A nanobody against a DUF2262 domain-containing protein

The target was a DUF2262 domain-containing protein from Capnocytophaga, and the sequence used may represent one domain of it. The site lay mainly across its strands, where hydrophobic side chains sat among many acidic ones.

Target sequence: MKTITSNDLKNNQATILFNENPLTLVLEPDGEPLENTLKLTNSLIPRLNEMDGKAKKYLAKECLDTYNNKIRGEDKARLDLHSFENQLVLDEISFVGDDFMLFFYKGILEDFTWMASSSDGENFDEFDILT

Starting nanobody, 122 residues: QVQLQESGGGLVQPGGSLRLSCSASGSGFKLRIMGWYRQALGKQRELVANIDSAGSTNYIDSVKGRFTISRDNAKNMVYLQMNSLKPEDTAVYFCNAGLGYGRYSDEDSNYWGQGTQVTVSS

A model of the two together, with the target as the first chain:
């Protein structure tokens, strides 16, 4: 996978293909030098398949019951963990400073964005459901 | 998961002061735009003040000079110091944790506290 350099960025963003879909990488230095945020970004890129899988499993674990019981309403089928995971499509990763990553997913419901974040680069420990 | 818990509301005379506190859980607190909103009886919820991850603040005009929002990222706390309180400040005050980063930062987060009542009456 290609290393991202400062020359690849436009407004601190780059777009790559991931699983044949566009994926936007957003770098937000947050008081750090940009090269530290680039280092964080480039550390993730070789592990993208692994981290995508972890994020999807985390979101399914945290959000499935809320989706089935509160969000979907009567006009959408219930999902299980596997089918919830498989409907998520990674749309953006935001890299903040030198240690935070926010993964944003589309899918399942048209107007919803599913977010999982990691503070240690290995595990996801927070989520949000954005509308 | 972010959980928000407000405290510090109560009954106070005009000209008095109150300090509201909001305790937040989660490691991502520093990533959030934290805000205080209020809802008076029969009215829509309105922004009062917010504070971003860098500490930059914004206030509605009616509270400027009287209210001060602050945050303590080490303790996951947000505060609203309310001075020179007026009867029109009477409302339920809500803490909110918005998202401060990424292209989706303008979308509504569902992280709200339960609210704390502030009543200003003689």
């Amino acid at each position: 996978m290609k290393t991202i350099t400062s020359n690849d960025l436009k407004n601190n963003q780059a777009t790559i293909l991931f699983n044949e879909n566009p994926l936007t990488l957003v770098l937000e230095p947050d008081g750090e030098p940009l090269e530290n945020t680039l280092k964080l970004t480039n550390s993730l890129i070789p592990r993208l398949n692994e981290m995508d899988g972890k994020a999807k499993k985390y979101l399914a674990k945290e959000c499935l019951d809320t989706y089935n019981n509160k969000i979907r309403g009567e006009d959408k089928a219930r999902l299980d963990l596997h089918s919830f995971e498989n409907q998520l499509v990674l749309d953006e990763i935001s890299f903040v400073g030198d240690d935070f990553m926010l993964f944003f997913y589309k899918g399942i419901l048209e107007d919803f964005t599913w977010m999982a974040s990691s503070s240690d680069g290995e595990n996801f420990d927070e989520f949000d459901i954005l509308t | 998961q972010v959980q928000l818990q407000e405290s510090g509301g109560g009954l106070v005379q005009p000209g008095g002061s109150l300090r509201l506190s909001c305790s937040a859980s989660g490691s991502g607190f520093k990533l959030r735009i934290m805000g205080w909103y209020r809802q008076a009886l029969g009215k829509q919820r309105e922004l009062v003040a917010n504070i971003d991850s860098a500490g930059s603040t914004n206030y509605i005009d009616s509270v400027k000079g009287r209210f001060t929002i602050s945050r303590d990222n080490a303790k996951n706390m947000v505060y609203l110091q309310m001075n020179s309180l007026k009867p029109e400040d009477t409302a339920v005050y809500f803490c909110n944790a918005g998202l401060g980063y990424g292209r989706y930062s303008d979308e509504d987060s569902n992280y709200w506290g339960q609210g704390t009542q502030v009543t200003v009456s003689s």

All structures here were computed, and every verdict on binding came from a prediction about the interface, with nothing measured. Residues are numbered sequentially along each chain, without an antibody numbering scheme.

In the starting model, the nanobody's CDR1 set Leu31 against a hydrophobic patch on the target and paired Arg32 with target Asp128. CDR3 reached from target Glu28 across Asp91 and Glu92 to the C-terminal strand. Each candidate carried two swaps and was compared with the baseline, the best design up to that point.

The first candidate had arginine in place of Lys30 in CDR1 and threonine in place of Ser109 in CDR3, and its predicted binding was reduced. Lys30 had only grazed target Asp99 and Phe100, while Ser109 had hydrogen-bonded to target Asp128. Both swaps were conservative, yet the candidate could not be placed reliably, leaving no new contacts to explain the decline.

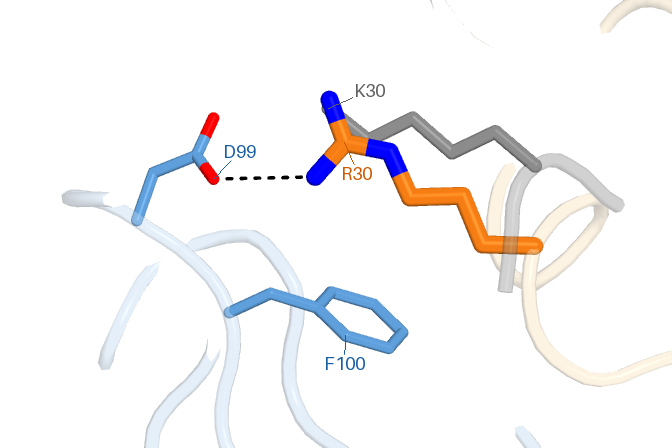
Arginine in place of Lys30 near target Asp99 and Phe100, with the old side chain gray, the new one orange and target residues blue. Throughout, dashed lines are the polar contacts of just the one model drawn; the text follows the consensus of the predictions, so the two can differ.

With asparagine in place of Ser27 and threonine in place of Leu31, both in CDR1, computed binding went down. Ser27 had hydrogen-bonded to target Asp125, and Leu31 had rested on target Val96, Phe100 and Leu102. No dependable pose emerged, but the shorter, more polar threonine was plausibly a poorer cover for that patch.

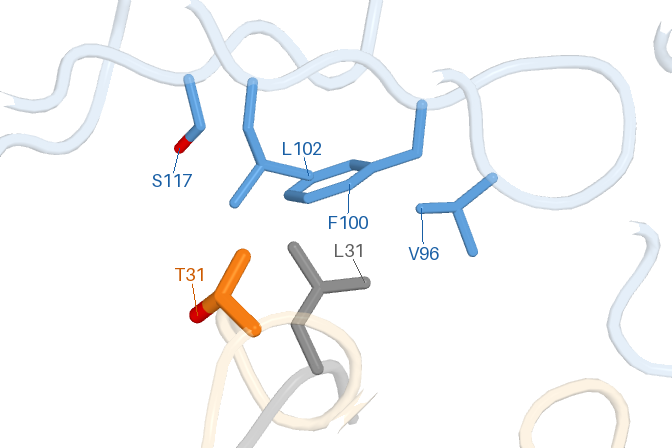
Threonine in place of Leu31, with target Val96, Phe100 and Leu102.

Glycine in place of Leu99 and arginine in place of Tyr111, both in CDR3, came out behind in the prediction. Leu99 had leaned on target Phe104, and Tyr111 on target Asp128. The new arrangement was uncertain. Arginine might have suited the acidic neighbor, but glycine left no side chain to bury against the aromatic ring.

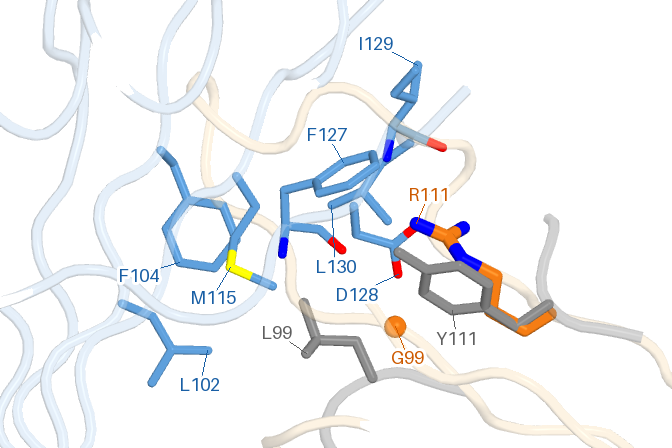
Glycine in place of Leu99 and arginine in place of Tyr111, overlaid on the earlier pose near target Phe104 and Asp128.

Tryptophan in place of Leu99 and threonine in place of Asp108, again in CDR3, raised predicted affinity greatly. Where leucine had reached only target Phe104, the broad indole ring also met Leu102, Met115 and Leu130. Thr108 kept the backbone hydrogen bond to target Thr131 while removing a negative charge near an acidic surface. Elsewhere, binder Arg103 gained a hydrogen bond to the backbone of target Asp91, binder Tyr104 met target Lys106, and binder Asn110 paired its backbone with that of target Ile129. Fuller hydrophobic burial and less repulsion were both reasonable explanations, though their shares could not be separated. This candidate became the baseline.

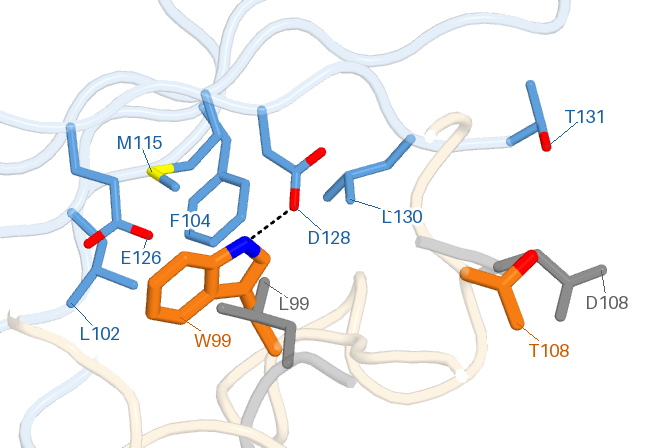
Tryptophan in place of Leu99 and threonine in place of Asp108, with target Leu102, Phe104, Met115, Leu130 and Thr131.

Serine in place of Gly26 in CDR1, with glutamine in place of Gly102 in CDR3, ranked far lower. Gly26 had brushed target Glu126, and Gly102 target Val26 and Glu92. The nanobody now bound in a different pose, with Ser26 making no lasting contact and Gln102 just reaching target Asp128. The added side chains may have altered the loops, but the slight contacts lost did not explain so large a drop.

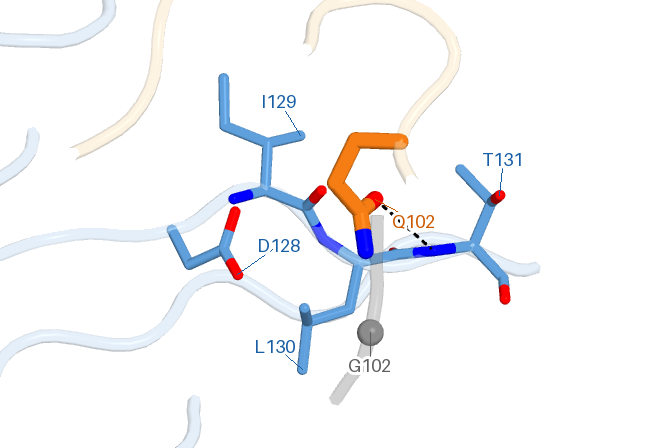
Glutamine in place of Gly102 near target Asp128, with the old binder overlaid on the new pose.

The next candidate put lysine in place of Thr108 and threonine in place of Ser109, and computed binding fell steeply. These positions had supplied the backbone bond to target Thr131 and a hydrogen bond to target Asp128. With no trustworthy pose, the cause stayed unclear, although adding positive charge had evidently been no guarantee of a gain on this acidic target.

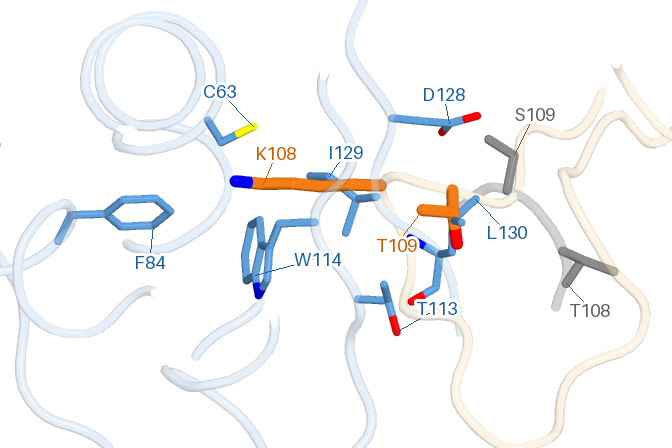
Lysine in place of Thr108 and threonine in place of Ser109, overlaid on the earlier pose near target Asp128, Ile129 and Leu130.

Proline in place of Arg32 in CDR1 and leucine in place of Trp99 left the candidate far behind in the prediction. Arg32 had formed salt bridges with target Glu126 and Asp128, which proline could not do, and leucine offered the hydrophobic cluster less surface than tryptophan. Either loss could have mattered, and the model settled on no convincing pose.

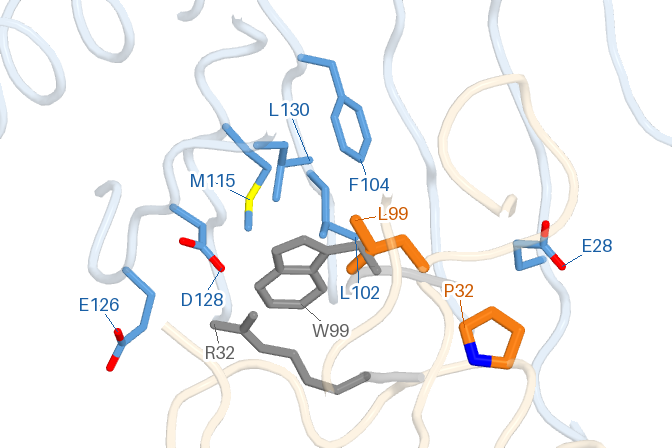
Proline in place of Arg32 and leucine in place of Trp99, with target Glu126, Asp128, Phe104 and Met115.

Arginine in place of Lys30 and threonine in place of Ser109 were then tried on the current baseline, and predicted binding improved. Lys30 had been at the fringe of target Asp30, whereas arginine, with its longer reach and broad charged tip, formed a salt bridge to it. Thr109 gave up the hydrogen bond to target Asp128 and only skimmed that residue, Ile129 and Leu130. Binder Tyr111 also lost contact with target Phe127 and Ile129. The salt bridge was the likeliest benefit, though it was not tested alone. The same pair had hurt the starting design, so its value appeared to depend on the swaps already made at 99 and 108. This became the new baseline.

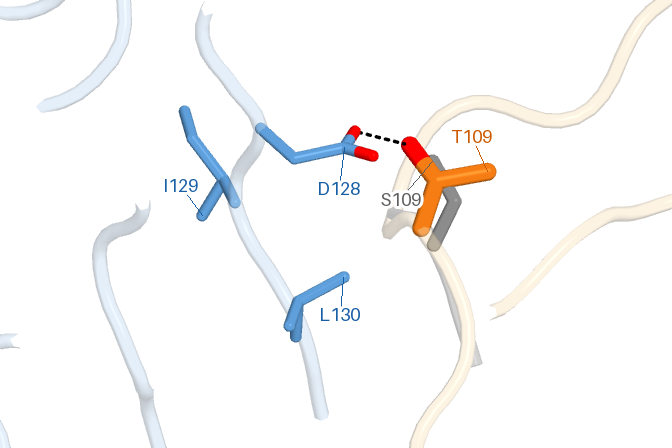
Threonine in place of Ser109, with target Asp128, Ile129 and Leu130.

Predicted affinity fell sharply with glutamate in place of Ser27 and glycine in place of Leu31. Ser27 had lightly touched target Phe100, Ser119, Asp125 and Glu126, and Leu31 had covered target Val96 and Phe100. No reliable complex was obtained. Glutamate would have brought like charges together, and glycine would have uncovered the hydrophobic patch.

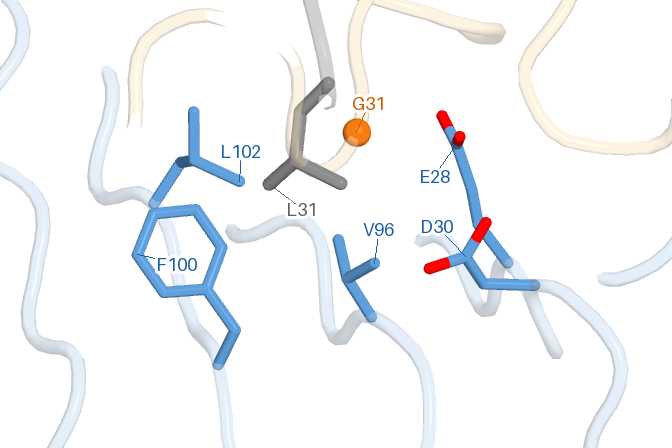
Glycine in place of Leu31, with target Val96, Phe100 and Leu102.

Lysine in place of Ser27, with methionine in place of Asn110 in CDR3, ranked lower. Unlike the loosely engaged serine, lysine lay against target Asp99 and Phe100 and formed a salt bridge with the former. But the pose shifted, Met110 kept none of asparagine's contacts with target Ile129, and binder Leu31 left target Phe100. The new salt bridge, even with fresh hydrogen bonds from binder Gly100 and Thr108 to target Asp128, apparently did not compensate.

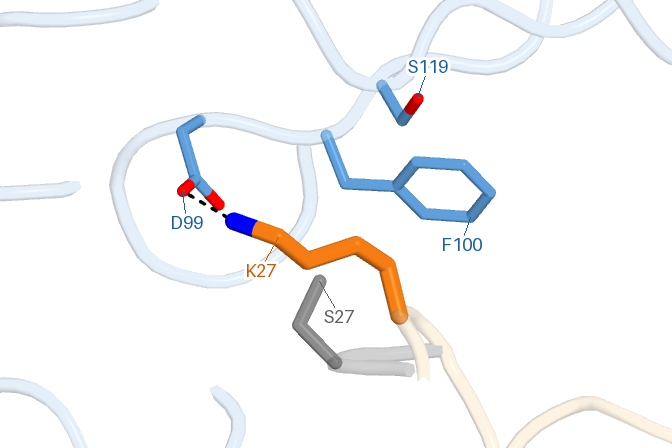
Lysine in place of Ser27 near target Asp99 and Phe100, with the old binder overlaid on the new pose.

Restoring lysine in place of Arg30 and aspartate in place of Thr108 reduced predicted binding greatly. The baseline had used these positions for the salt bridge to target Asp30 and the backbone bond to target Thr131, and the candidate had no credible pose. This suggested that at least one of the two earlier swaps mattered, without showing which.

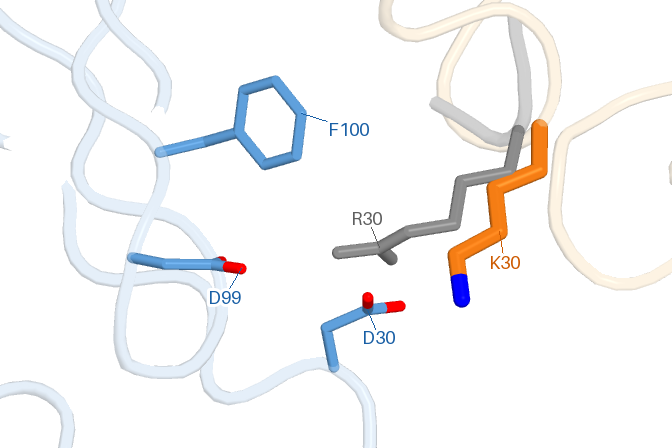
Lysine in place of Arg30, overlaid on the earlier pose near target Asp30, Asp99 and Phe100.

Alanine in place of Gly102 and leucine in place of Tyr104, both in CDR3, sent computed binding far down. Tyr104 had hydrogen-bonded to target Asp91 and nestled against Glu92, Phe104, Lys106 and Thr113. In a shifted pose, leucine, lacking both ring and hydroxyl, met only target Ile129, and Ala102 lost glycine's faint contacts. Binder Leu31 left target Phe100. New hydrogen bonds from binder Gly100 to target Asp128 and binder Glu107 to target Thr66 seemingly made a poor exchange.

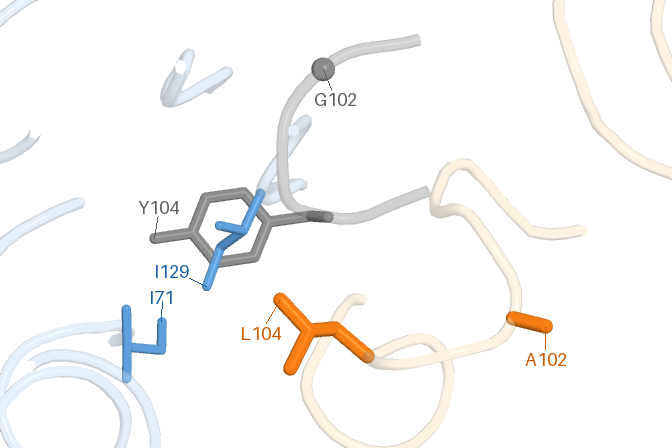
Alanine in place of Gly102 and leucine in place of Tyr104 near target Ile71 and Ile129, with the old binder overlaid on the new pose.

With glycine in place of Thr108 and glutamine in place of Asn110, predicted binding was essentially unchanged. The pose moved and both backbone bonds, to target Thr131 and Ile129, disappeared. Gly108 grazed target Phe127 and Asp128, Gln110 had no stable partner, and binder Leu31 again left target Phe100. Binder Tyr104 found target Ile129 and binder Ser105 hydrogen-bonded to target Asp128, perhaps offsetting the losses. The baseline was kept.

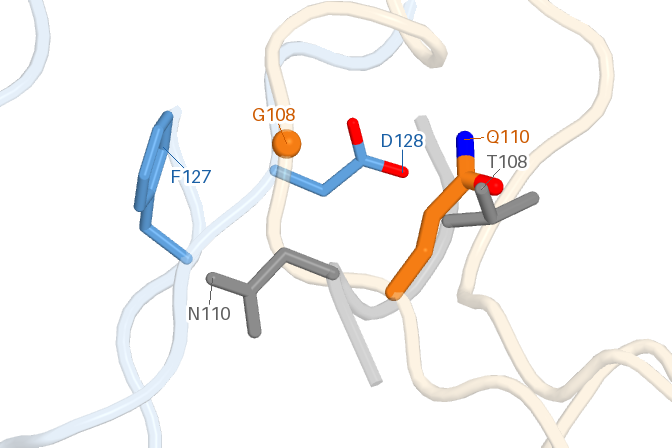
Glycine in place of Thr108 and glutamine in place of Asn110 near target Phe127 and Asp128, with the old binder overlaid on the new pose.

Asparagine in place of Gly102 and threonine in place of Tyr104 came out about level in the prediction. Neither new residue held onto the target, so the tyrosine's whole network was gone. In the shifted pose, however, binder Arg103 formed a salt bridge with target Asp128 and a hydrogen bond to the backbone of Ile129, and the backbone of binder Asp106 bonded to target Thr66. Tyrosine thus seemed valuable to one arrangement but dispensable in another. The baseline stood.

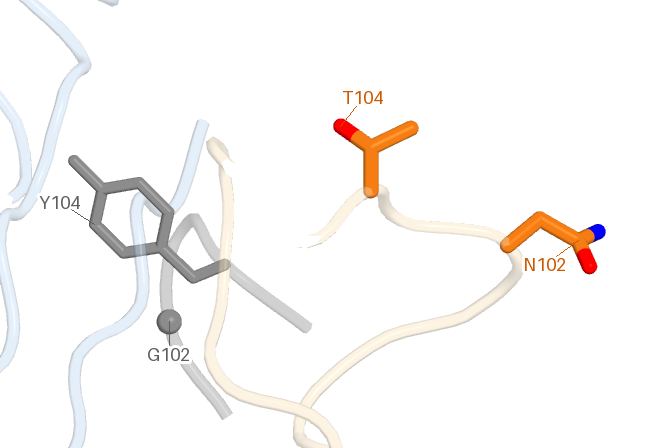
Asparagine in place of Gly102 and threonine in place of Tyr104, with the old binder overlaid on the new pose and no target residue close enough to draw.

Methionine in place of Arg30 and arginine in place of Tyr101 in CDR3 ranked about the same. Methionine still touched target Asp30 but could form no salt bridge, and Arg101 abandoned the tyrosine's seat on target Glu28 and Val96. As the pose shifted, binder Leu31 lost target Phe100 and binder Thr108 gained a hydrogen bond to target Asp128. These contacts did not readily explain the tie, and neither swap was carried forward.

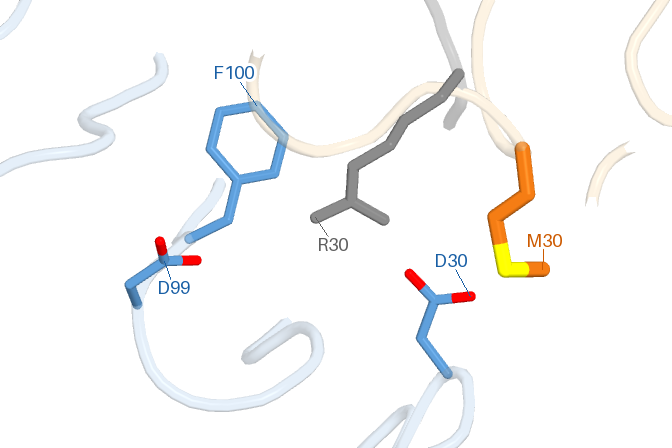
Methionine in place of Arg30, with target Asp30, Asp99 and Phe100.

Leucine in place of Ser27 and serine in place of Gly28 in CDR1 caused a large fall in predicted affinity. Both original residues had made only glancing contacts, including with target Phe100 and Glu126. Added bulk or lost flexibility may have disturbed the loop, but no firm pose was available to show it.

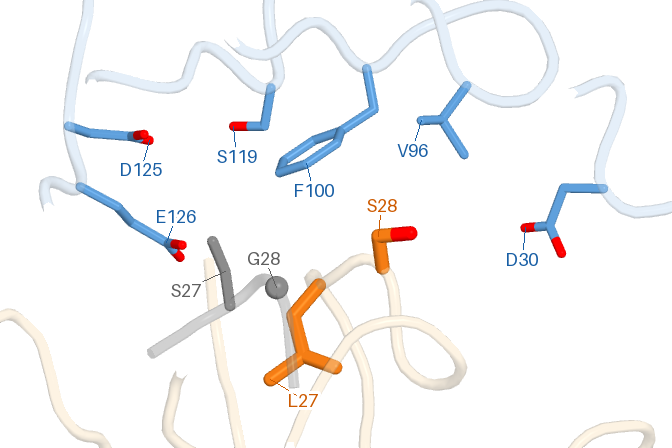
Leucine in place of Ser27 and serine in place of Gly28, with target Phe100, Ser119, Asp125 and Glu126.

The best design overall was the eighth candidate, carrying Arg30, Trp99, Thr108 and Thr109. It ranked far above the start in predicted binding, and its modelled interface was of moderate confidence.

Final nanobody: QVQLQESGGGLVQPGGSLRLSCSASGSGFRLRIMGWYRQALGKQRELVANIDSAGSTNYIDSVKGRFTISRDNAKNMVYLQMNSLKPEDTAVYFCNAGWGYGRYSDETTNYWGQGTQVTVSS

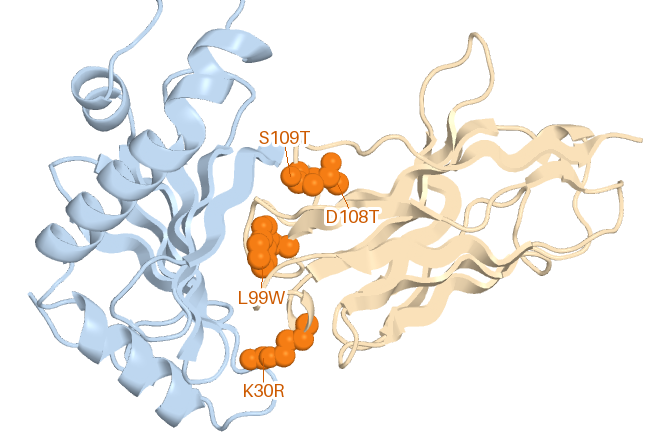
The whole final complex, with the target pale blue, the binder pale orange and the side chains that differ from the start as orange spheres.

Taken together, and with swaps only ever tested in pairs, the predictions favored hydrophobic anchors bordered by well-placed positive charges. The anchors were a large aromatic at binder position 99, against target Leu102, Met115 and Leu130, and leucine at 31, over target Val96 and Phe100. Binder arginines at 30, 32 and 103 met target Asp30, the Glu126 and Asp128 pair, and the Asp91 and Glu92 pair, respectively. In the best pose, binder Tyr101 and Tyr104 added ring contacts, while Glu107, a small neutral residue at 108 and Asn110 held the target's C-terminal strand, though shifted poses could do without some of these contacts and that of Arg30. The changes to avoid, judging by the candidates predicted to bind less well, were shrinking either anchor, putting proline at 32, adding a charge of either sign at 108 and enlarging the small CDR1 residues at 26 to 28.